Mutations in a minibinder against an FAD-dependent oxidoreductase

The target was an FAD-dependent oxidoreductase from Micrococcales, possibly a single domain of it: MSEQQAHHQVLVIGGGNGGISVAARLRRSGVDDIAIIEPREEHLYKPLFSHVAGGTARAGITVRPQREVMPKGVEWIQDAVTAVQPDANAVVLESGDRVTFDQLIVCPGI

The starting binder had 88 residues: DKYVEAEFYFGKPDGTYYPPKPGPKKSKIIFDISREAVEELREALLKERPDFGIKEIKEEGDFIVVKIKAKSPNEAFELMLEIFKLIQ

Modelled complex:
């Protein structure tokens, strides 16, 4: 029986537009070891405010599979953060798994 | 037993890599906020500093670095997370 504890140089909490954008920019800057923690399979994107519809959130939302919006070379951890342990440089996931990091990026919408 | 000091970054990672150096003191926790929110954060922290137990606020490039004193590293993180949620 083996126990695994993952490590990533950069760990991003949240796979919304902010997290995707940050990960993509870092990849372009030469950072190879990035993971995004995002529990949802559907990525909600609000590209433009619908000026004619009624409900802004529903009229302008684009839904795409999270896998499709993930930047190339960025790992998707389909799980949710339940705790951050700053002194251990680790996050605890809802699954009970722990992931250590060198840098943790906390994104909006979490 | 004792309080600890912790350091947190607020800003937008701009593609400039911050490679961590070996060792725990080189790890960073970054709250991704817009450039507009950085200015609001600075003003709020300067006016409300005693309310958050903040020991030091400094600039490092386009980031605001906040040093906070708390009973534990987890408490420090939770306090900063509260600020993060408030200013988005």
């Amino acid at each position: 029986m083996s126990e695994q504890q993952a490590h990533h140089q950069v760990l991003v909490i949240g796979g919304g537009n902010g997290g995707i954008s940050v990960a993509a920019r870092l990849r372009r800057s030469g950072v190879d070891d990035i993971a995004i923690i995002e529990p949802r399979e559907e990525h909600l994107y609000k590209p433009l405010f619908s000026h004619v519809a009624g409900g802004t959130a529903r009229a302008g939302i684009t839904v795409r599979p999270q896998r499709e919006v993930m930047p190339k070379g960025v790992e998707w951890i389909q799980d949710a953060v339940t705790a951050v342990q700053p002194d251990a440089n680790a996050v605890v996931l809802e699954s009970g798994d722990r992931v250590t990091f060198d840098q943790l990026i906390v994104c909006p919408g979490i | 037993d004792k309080y600890v000091e912790a350091e947190f970054y607020f800003g937008k990672p701009d593609g400039t890599y911050y490679p961590p150096k070996p060792g725990p003191k080189k790890s960073k926790i970054i709250f991704d906020i817009s450039r507009e929110a950085v200015e609001e954060l600075r003003e709020a922290l300067l006016k409300e500093r005693p309310d958050f137990g903040i020991k030091e606020i400094k600039e490092e490039g386009d980031f605001i670095v906040v040093k906070i004193k708390a009973k534990s590293p987890n408490e420090a993180f939770e306090l900063m997370l509260e600020i993060f949620k408030l200013i988005q």

The site centred on a target strand, L104 to C107. The binder's second strand paired with it through backbone hydrogen bonds from K28, I30 and D32. On one side, the binder's second helix laid P73, F77 and F84 across target V84, P86, D87 and V106 to P108. On the other, a long binder loop reached V22 and R25 of a target helix.

All structures and binding outcomes here were computed, and none was measured. Each mutant was compared with the parent sequence, meaning the best design at that point.

1. The D14L/Y18R mutant was predicted to bind about as well as the parent sequence, which was kept. Binder D14 had made a backbone hydrogen bond to target R25, which leucine only brushed, and position 18 exchanged a glancing contact with target Q103 for one with S29. New contacts from neighbouring loop residues may have offset losses elsewhere.

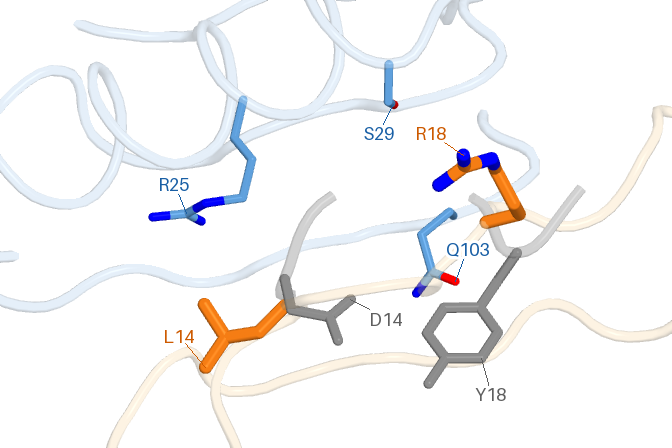
D14L/Y18R near target R25, S29 and Q103, with old side chains gray, new ones orange and target residues blue. Each close-up shows one of several predicted models, with close polar atoms joined by dashes; the text follows the consensus of the predictions, so the two can differ.

2. With Y17E/K28L/I64V in place, the binder was predicted to underperform the parent sequence by a wide margin. Binder positions 17 and 64 had no stable target contact before or after, and L28 kept the backbone bonds to target D102 and L104. Binder F77 and F84 both left target V106, but the local contacts did not explain why.

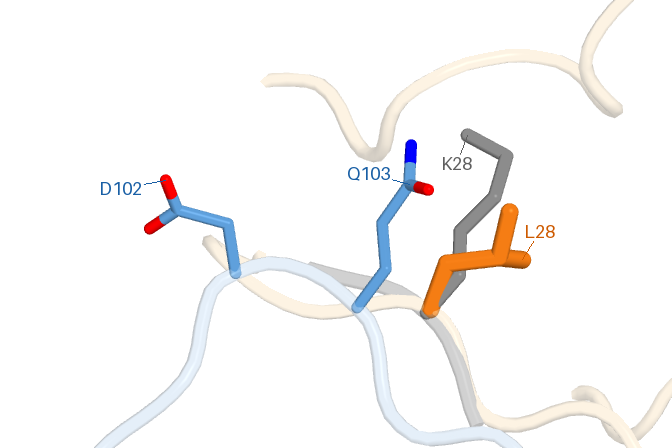
K28L beside target D102 and Q103.

3. Introduced into the parent sequence, P13Y/I30D/F77Q produced a large loss in predicted binding, and no reliable pose emerged. Binder P13 had rested on target V22 and I105, I30 had paired with L104 and V106, and F77 had covered V84 and V106. Aspartate forms strands poorly and is costly to bury, while glutamine offers less nonpolar surface than phenylalanine, so either could have contributed.

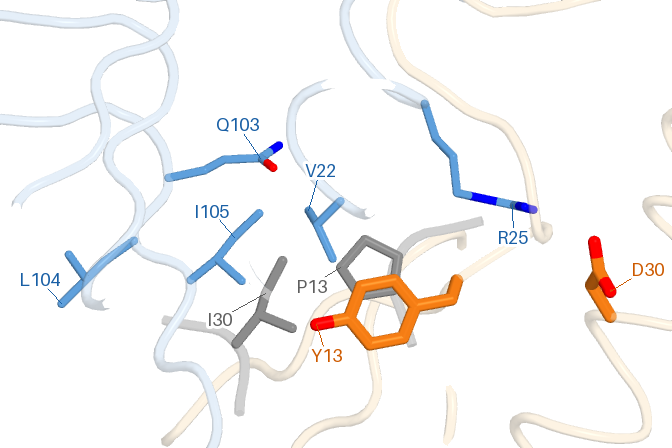
P13Y/I30D laid onto the parent's pose, near target V22, R25 and Q103 to I105.

4. The binder carrying P20N/F77W fell far below the parent sequence in modelled binding. Binder N20 gained a hydrogen bond to target Q9, while W77 lay on V84 and P86 instead of V84 and V106. Binder F84 and Q88 lost their hold on target V106 to P108, suggesting that the helix had settled differently.

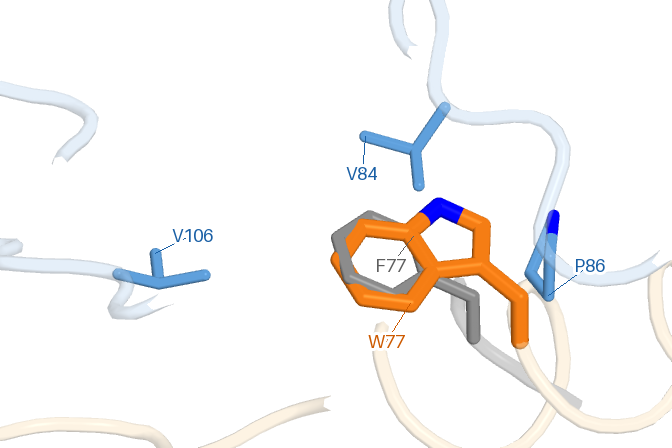
F77W with target V84, P86 and V106.

5. Once P20R/N74L was introduced, the binder was expected to bind much more loosely. Binder R20 lost proline's faint contact with target Q103, whereas L74 sat against P86, which asparagine had only grazed. Binder F84 and Q88 again lost their packing, which may have outweighed the added nonpolar contact.

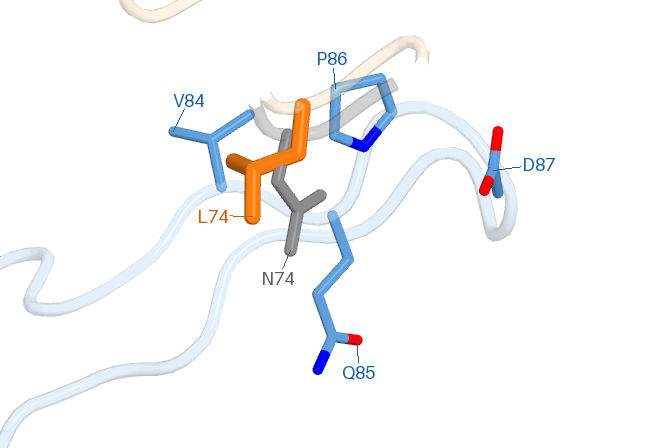
N74L beside target V84 to D87.

6. The N74A/F77L/Q88N mutant bound far worse in the prediction, and its pose shifted. Binder A74 only skimmed target P86 and D87, L77 exchanged V106 for P86, and the shorter N88 no longer rested on P108. The backbone bond from binder K28 to target D102 also disappeared. Shrinking these side chains together plausibly left the helix poorly seated.

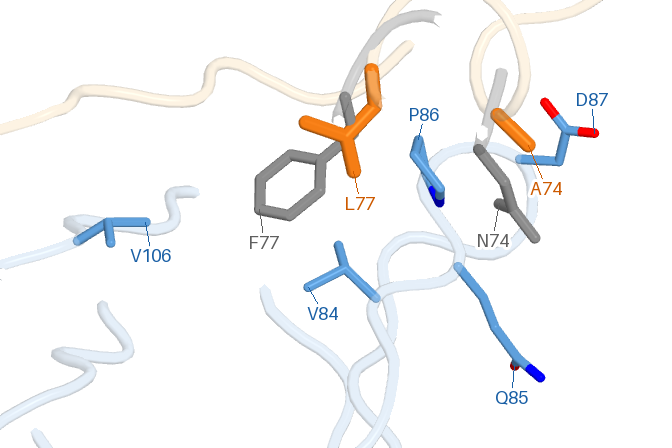
F77L and N74A with target V84 to D87 and V106.

7. With P20K/F31V in place, predicted binding dropped below that of the parent sequence. Binder K20 merely grazed target D102, and V31 met P108 where phenylalanine had covered V106. The pose moved, and binder P13 left target V22 and I105. Valine suits strands, but may have been too small to replace the ring.

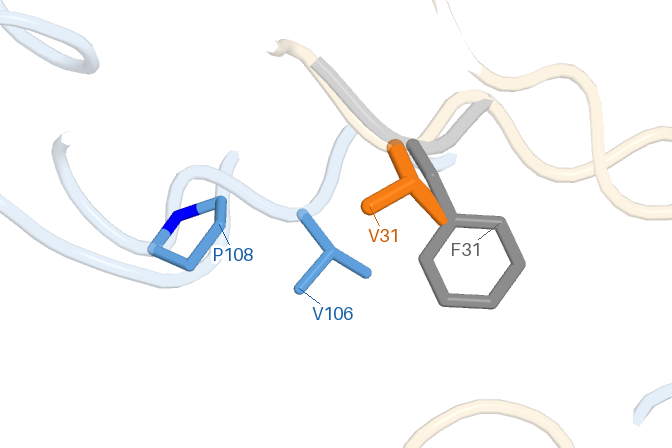
F31V with target V106 and P108.

8. Introducing P20H/F31R caused a large computed loss in binding and left no dependable pose. Binder P20 had made little contact, whereas F31 had lain on target V106. Placing a charge against that nonpolar side chain was a likely cause, although the histidine's share could not be separated.

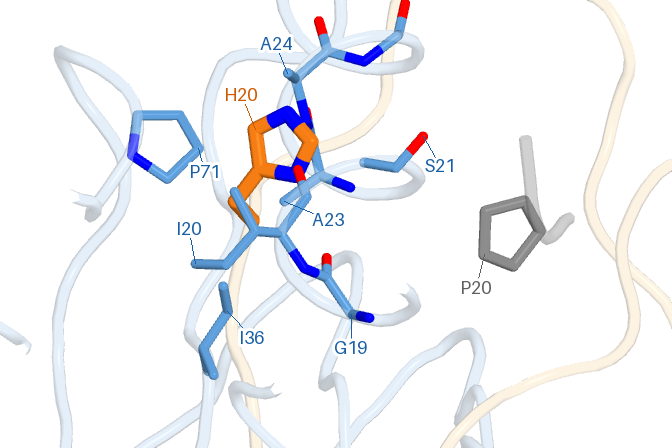
P20H laid onto the parent's pose, near target G19 to S21, A23 to R25, I36 and P71.

9. The binder carrying Y17F/K26L/P73K was predicted to bind far less well than the parent sequence. Binder F17 just reached target L26, and position 26 of the binder lost a marginal contact with target D102. Binder K73 stayed on target P86 and made a backbone hydrogen bond to D87. These small differences did not account for the loss.

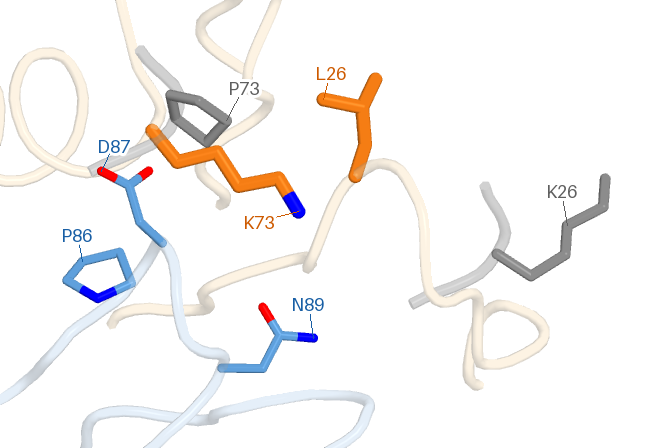
P73K and K26L near target P86, D87 and N89, with the old binder laid onto the new pose.

10. Once P24M/S27K/D32L was introduced, the binder was predicted to bind more tightly, and this mutant became the parent sequence. Binder L32 kept the backbone bond to target V106 and packed against V22 and I105, a nonpolar surface better suited to leucine than to aspartate. Binder K27 gave up serine's hydrogen bond to target N89 but still lay against it, adding a salt bridge to D102. M24 made no lasting contact. Both nonpolar packing and charge pairing may have helped, but neither was tested alone.

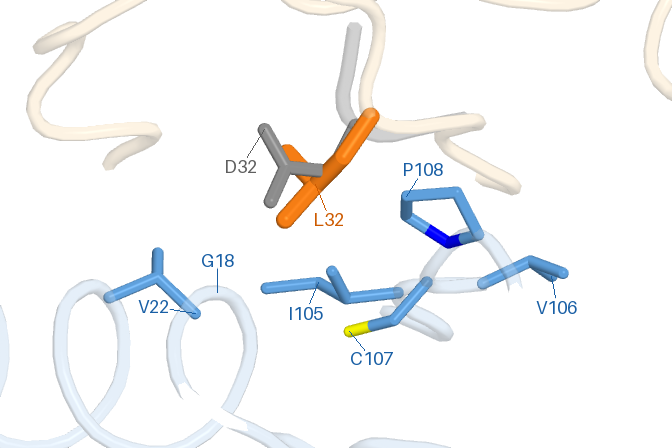
D32L among target G18, V22 and I105 to P108.

11. The D14Y/F77L mutant was predicted to bind far worse than the new parent sequence and had no trustworthy pose. Binder D14 had only brushed target R25, while F77 had covered V84 and P86. This second setback involving L77 suggested that the aromatic ring mattered, though the tyrosine might also have interfered.

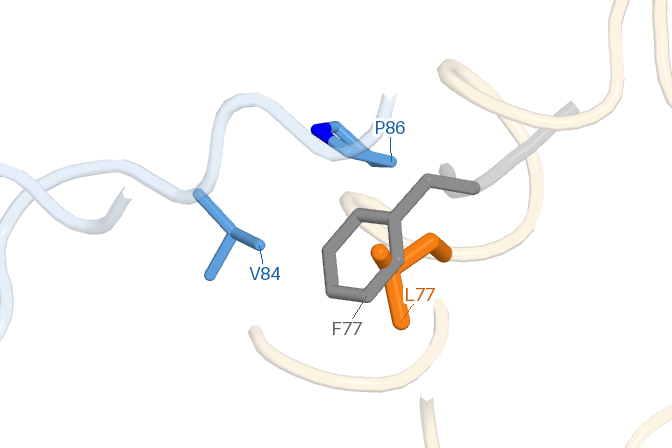
F77L beside target V84 and P86.

12. With P20I/P73R in place, the binder outperformed the parent sequence in predicted binding, and both mutations were carried forward. Binder P20 had touched target Q103 and made a backbone bond to Q9. Isoleucine instead nestled among V10, L26, Q103 and I105, a largely nonpolar patch that may explain why the earlier polar replacements brought no gain, though they were made in another parent. Binder R73 lay on target P86 as well as D87, without a salt bridge. Isoleucine's packing seemed the likelier source of improvement, but it was not isolated.

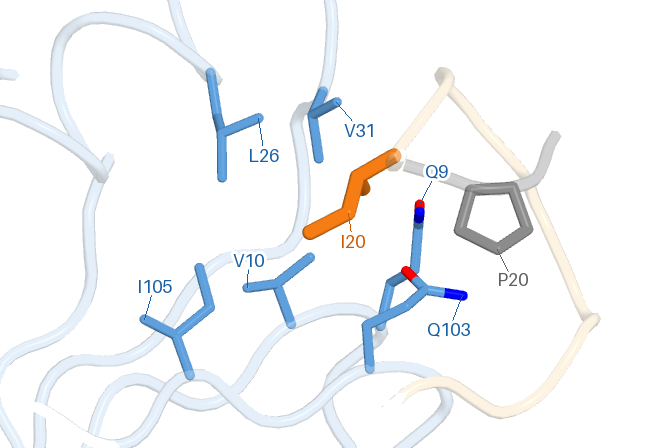
P20I among target Q9, V10, L26, V31, Q103 and I105, with the old binder laid onto the new pose.

13. Introduced into this parent sequence, D14E/Y17E/K28L produced no net change in predicted binding and was not retained. Binder position 14 lost a faint contact with target R25 as position 17 gained one. L28 preserved lysine's backbone bonds to target D102 and L104 and its packing on Q103. Y17E and K28L were thus tolerated here, so the loss in the second mutant may have reflected I64V or the earlier background.

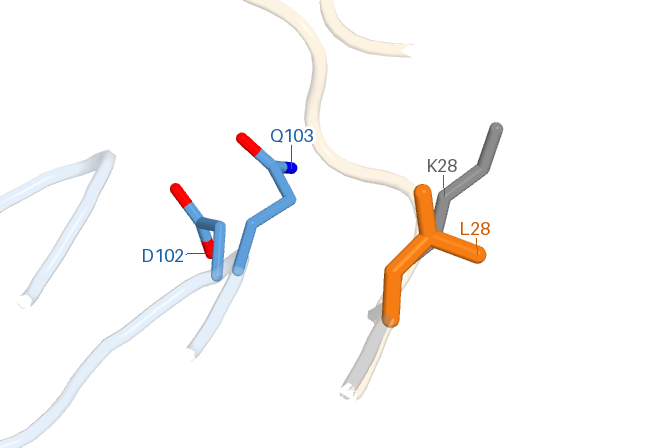
K28L against target D102 and Q103.

14. The binder carrying M24E/F31H/F84Y underperformed the parent sequence in modelled binding. Binder M24 had by now settled against target Q103, and glutamate kept the backbone bond there but not the packing. H31 remained on target V106, whereas Y84 lost phenylalanine's contacts with V106, C107 and P108. Each mutation added polarity where a nonpolar side chain had packed, which probably weakened the interface.

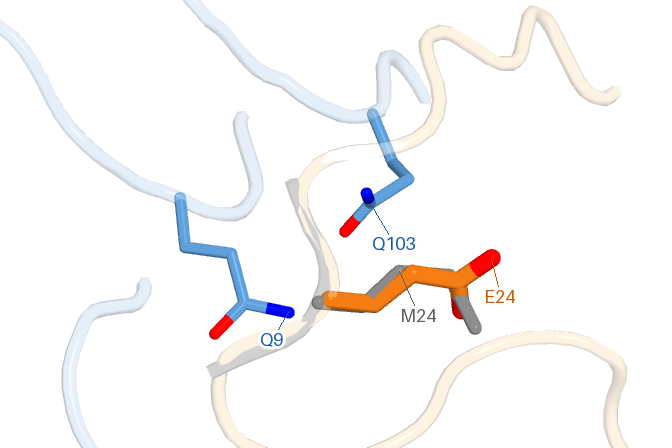
M24E near target Q9 and Q103.

15. Once G23L/K28W/Q88T was introduced, the computed binding was weaker. The backbone bond at binder position 23 moved from target Q9 to Q103. W28 kept the strand pairing but left Q103, and T88 stayed on P108 without glutamine's hydrogen bond to the G109 backbone. Binder I20 also withdrew from target Q103 and I105, suggesting that the bulkier residues had disturbed the loop.

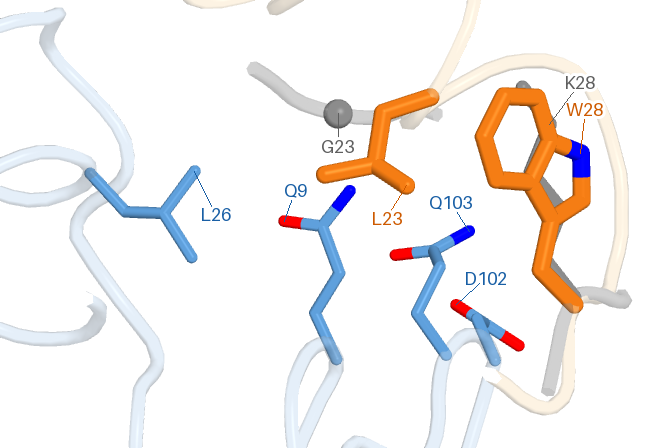
K28W and G23L near target Q9, L26, D102 and Q103.

16. The D14E/G23E/R73Y mutant was expected to bind less well than the parent sequence. Binder E14 no longer grazed target R25, but E23 kept the backbone bond to Q9, and Y73 stayed on P86 and D87, adding a backbone bond to the latter. Binder P13, I29 and L32 lost packing on target V22, F101 and P108, respectively, though no mutation clearly accounted for this.

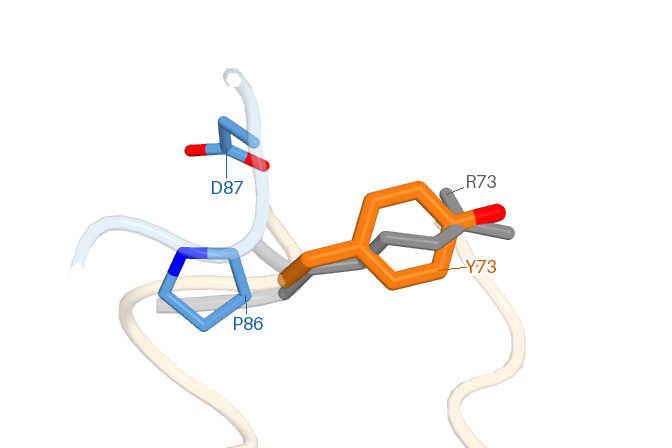
R73Y beside target P86 and D87.

17. With D14E/F63L in place, the binder trailed the parent sequence in predicted binding. Either acid at binder position 14 only skimmed target R25, and position 63, in the fourth strand, had no stable target contact before or after. Since D14E had appeared in a neutral mutant, F63L may have acted through the binder's own fold, but the contacts could not settle this.

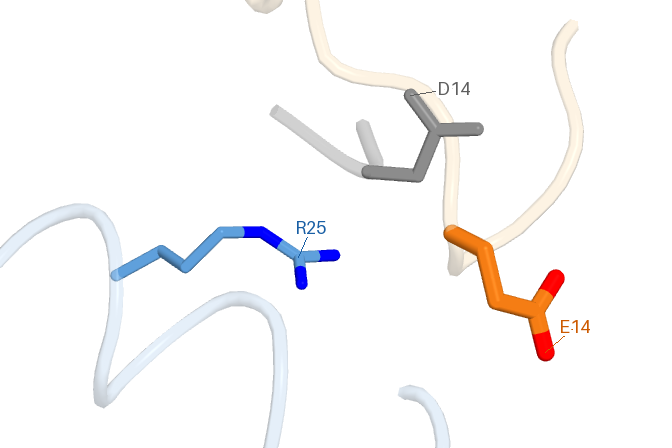
D14E near target R25, with the old binder laid onto the new pose.

18. Introducing Y18D/P22I/M24S produced a large loss in predicted binding. Binder D18 lost tyrosine's light contacts with target R25 and S29, and S24 kept only the backbone bond to Q103. Binder P22 had rested on target G30 and V31, whereas I22 moved onto L26, which binder I20 vacated. Without the rigid proline, the loop may have rearranged at the expense of I20's packing.

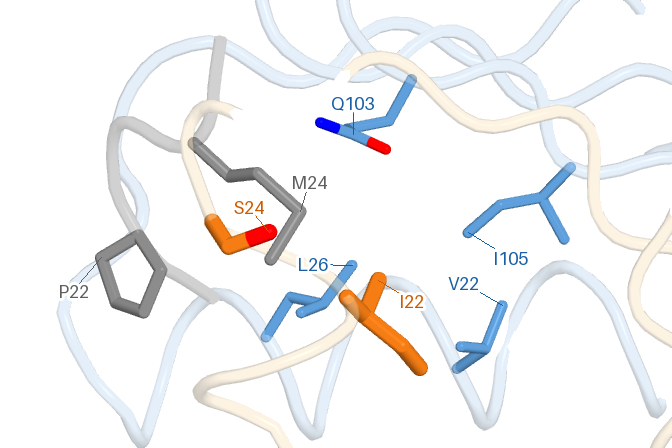
P22I and M24S near target V22, L26, Q103 and I105, with the old binder laid onto the new pose.

The best design was the twelfth mutant, which carried P20I/P24M/S27K/D32L/P73R, had a confidently modelled interface and was predicted to bind better than the start: DKYVEAEFYFGKPDGTYYPIKPGMKKKKIIFLISREAVEELREALLKERPDFGIKEIKEEGDFIVVKIKAKSRNEAFELMLEIFKLIQ

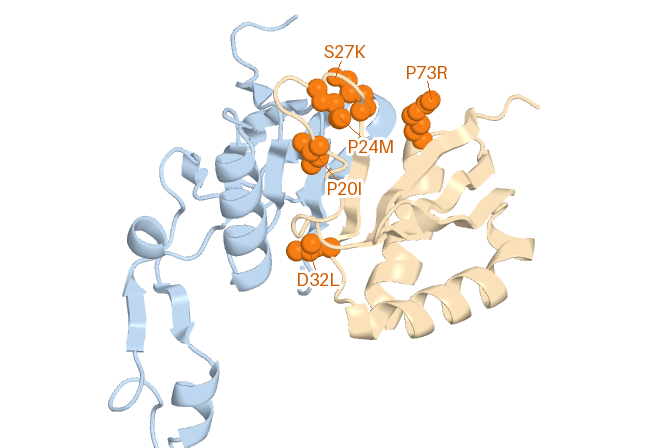
The final complex, with the target pale blue, the binder pale orange and side chains that differ from the start as orange spheres.

For this target, the predictions favored a binder strand paired with D102, L104 and V106 through the backbone of positions 28, 30 and 32, with nonpolar packing on both sides. On one side, binder I20 met target V10, L26 and I105, while L32 met G18, V22, C107 and P108. On the other, phenylalanines at binder positions 31, 77 and 84 covered target V106, V84, P86 and the stretch to P108. At the margins, the favored design placed lysine at 27 beside target D102, arginine at 73 over P86 and D87, and glutamine at 88 within reach of the G109 backbone. Its loop kept P22, G23 and M24 against target G30, Q9 and Q103, respectively.

The predictions argued against replacing those phenylalanines, even with other aromatic residues, against polar side chains at binder positions 20 and 30, and against altering positions 22 to 24 of the settled loop. Because every mutant combined mutations, these preferences remained inferences about individual positions.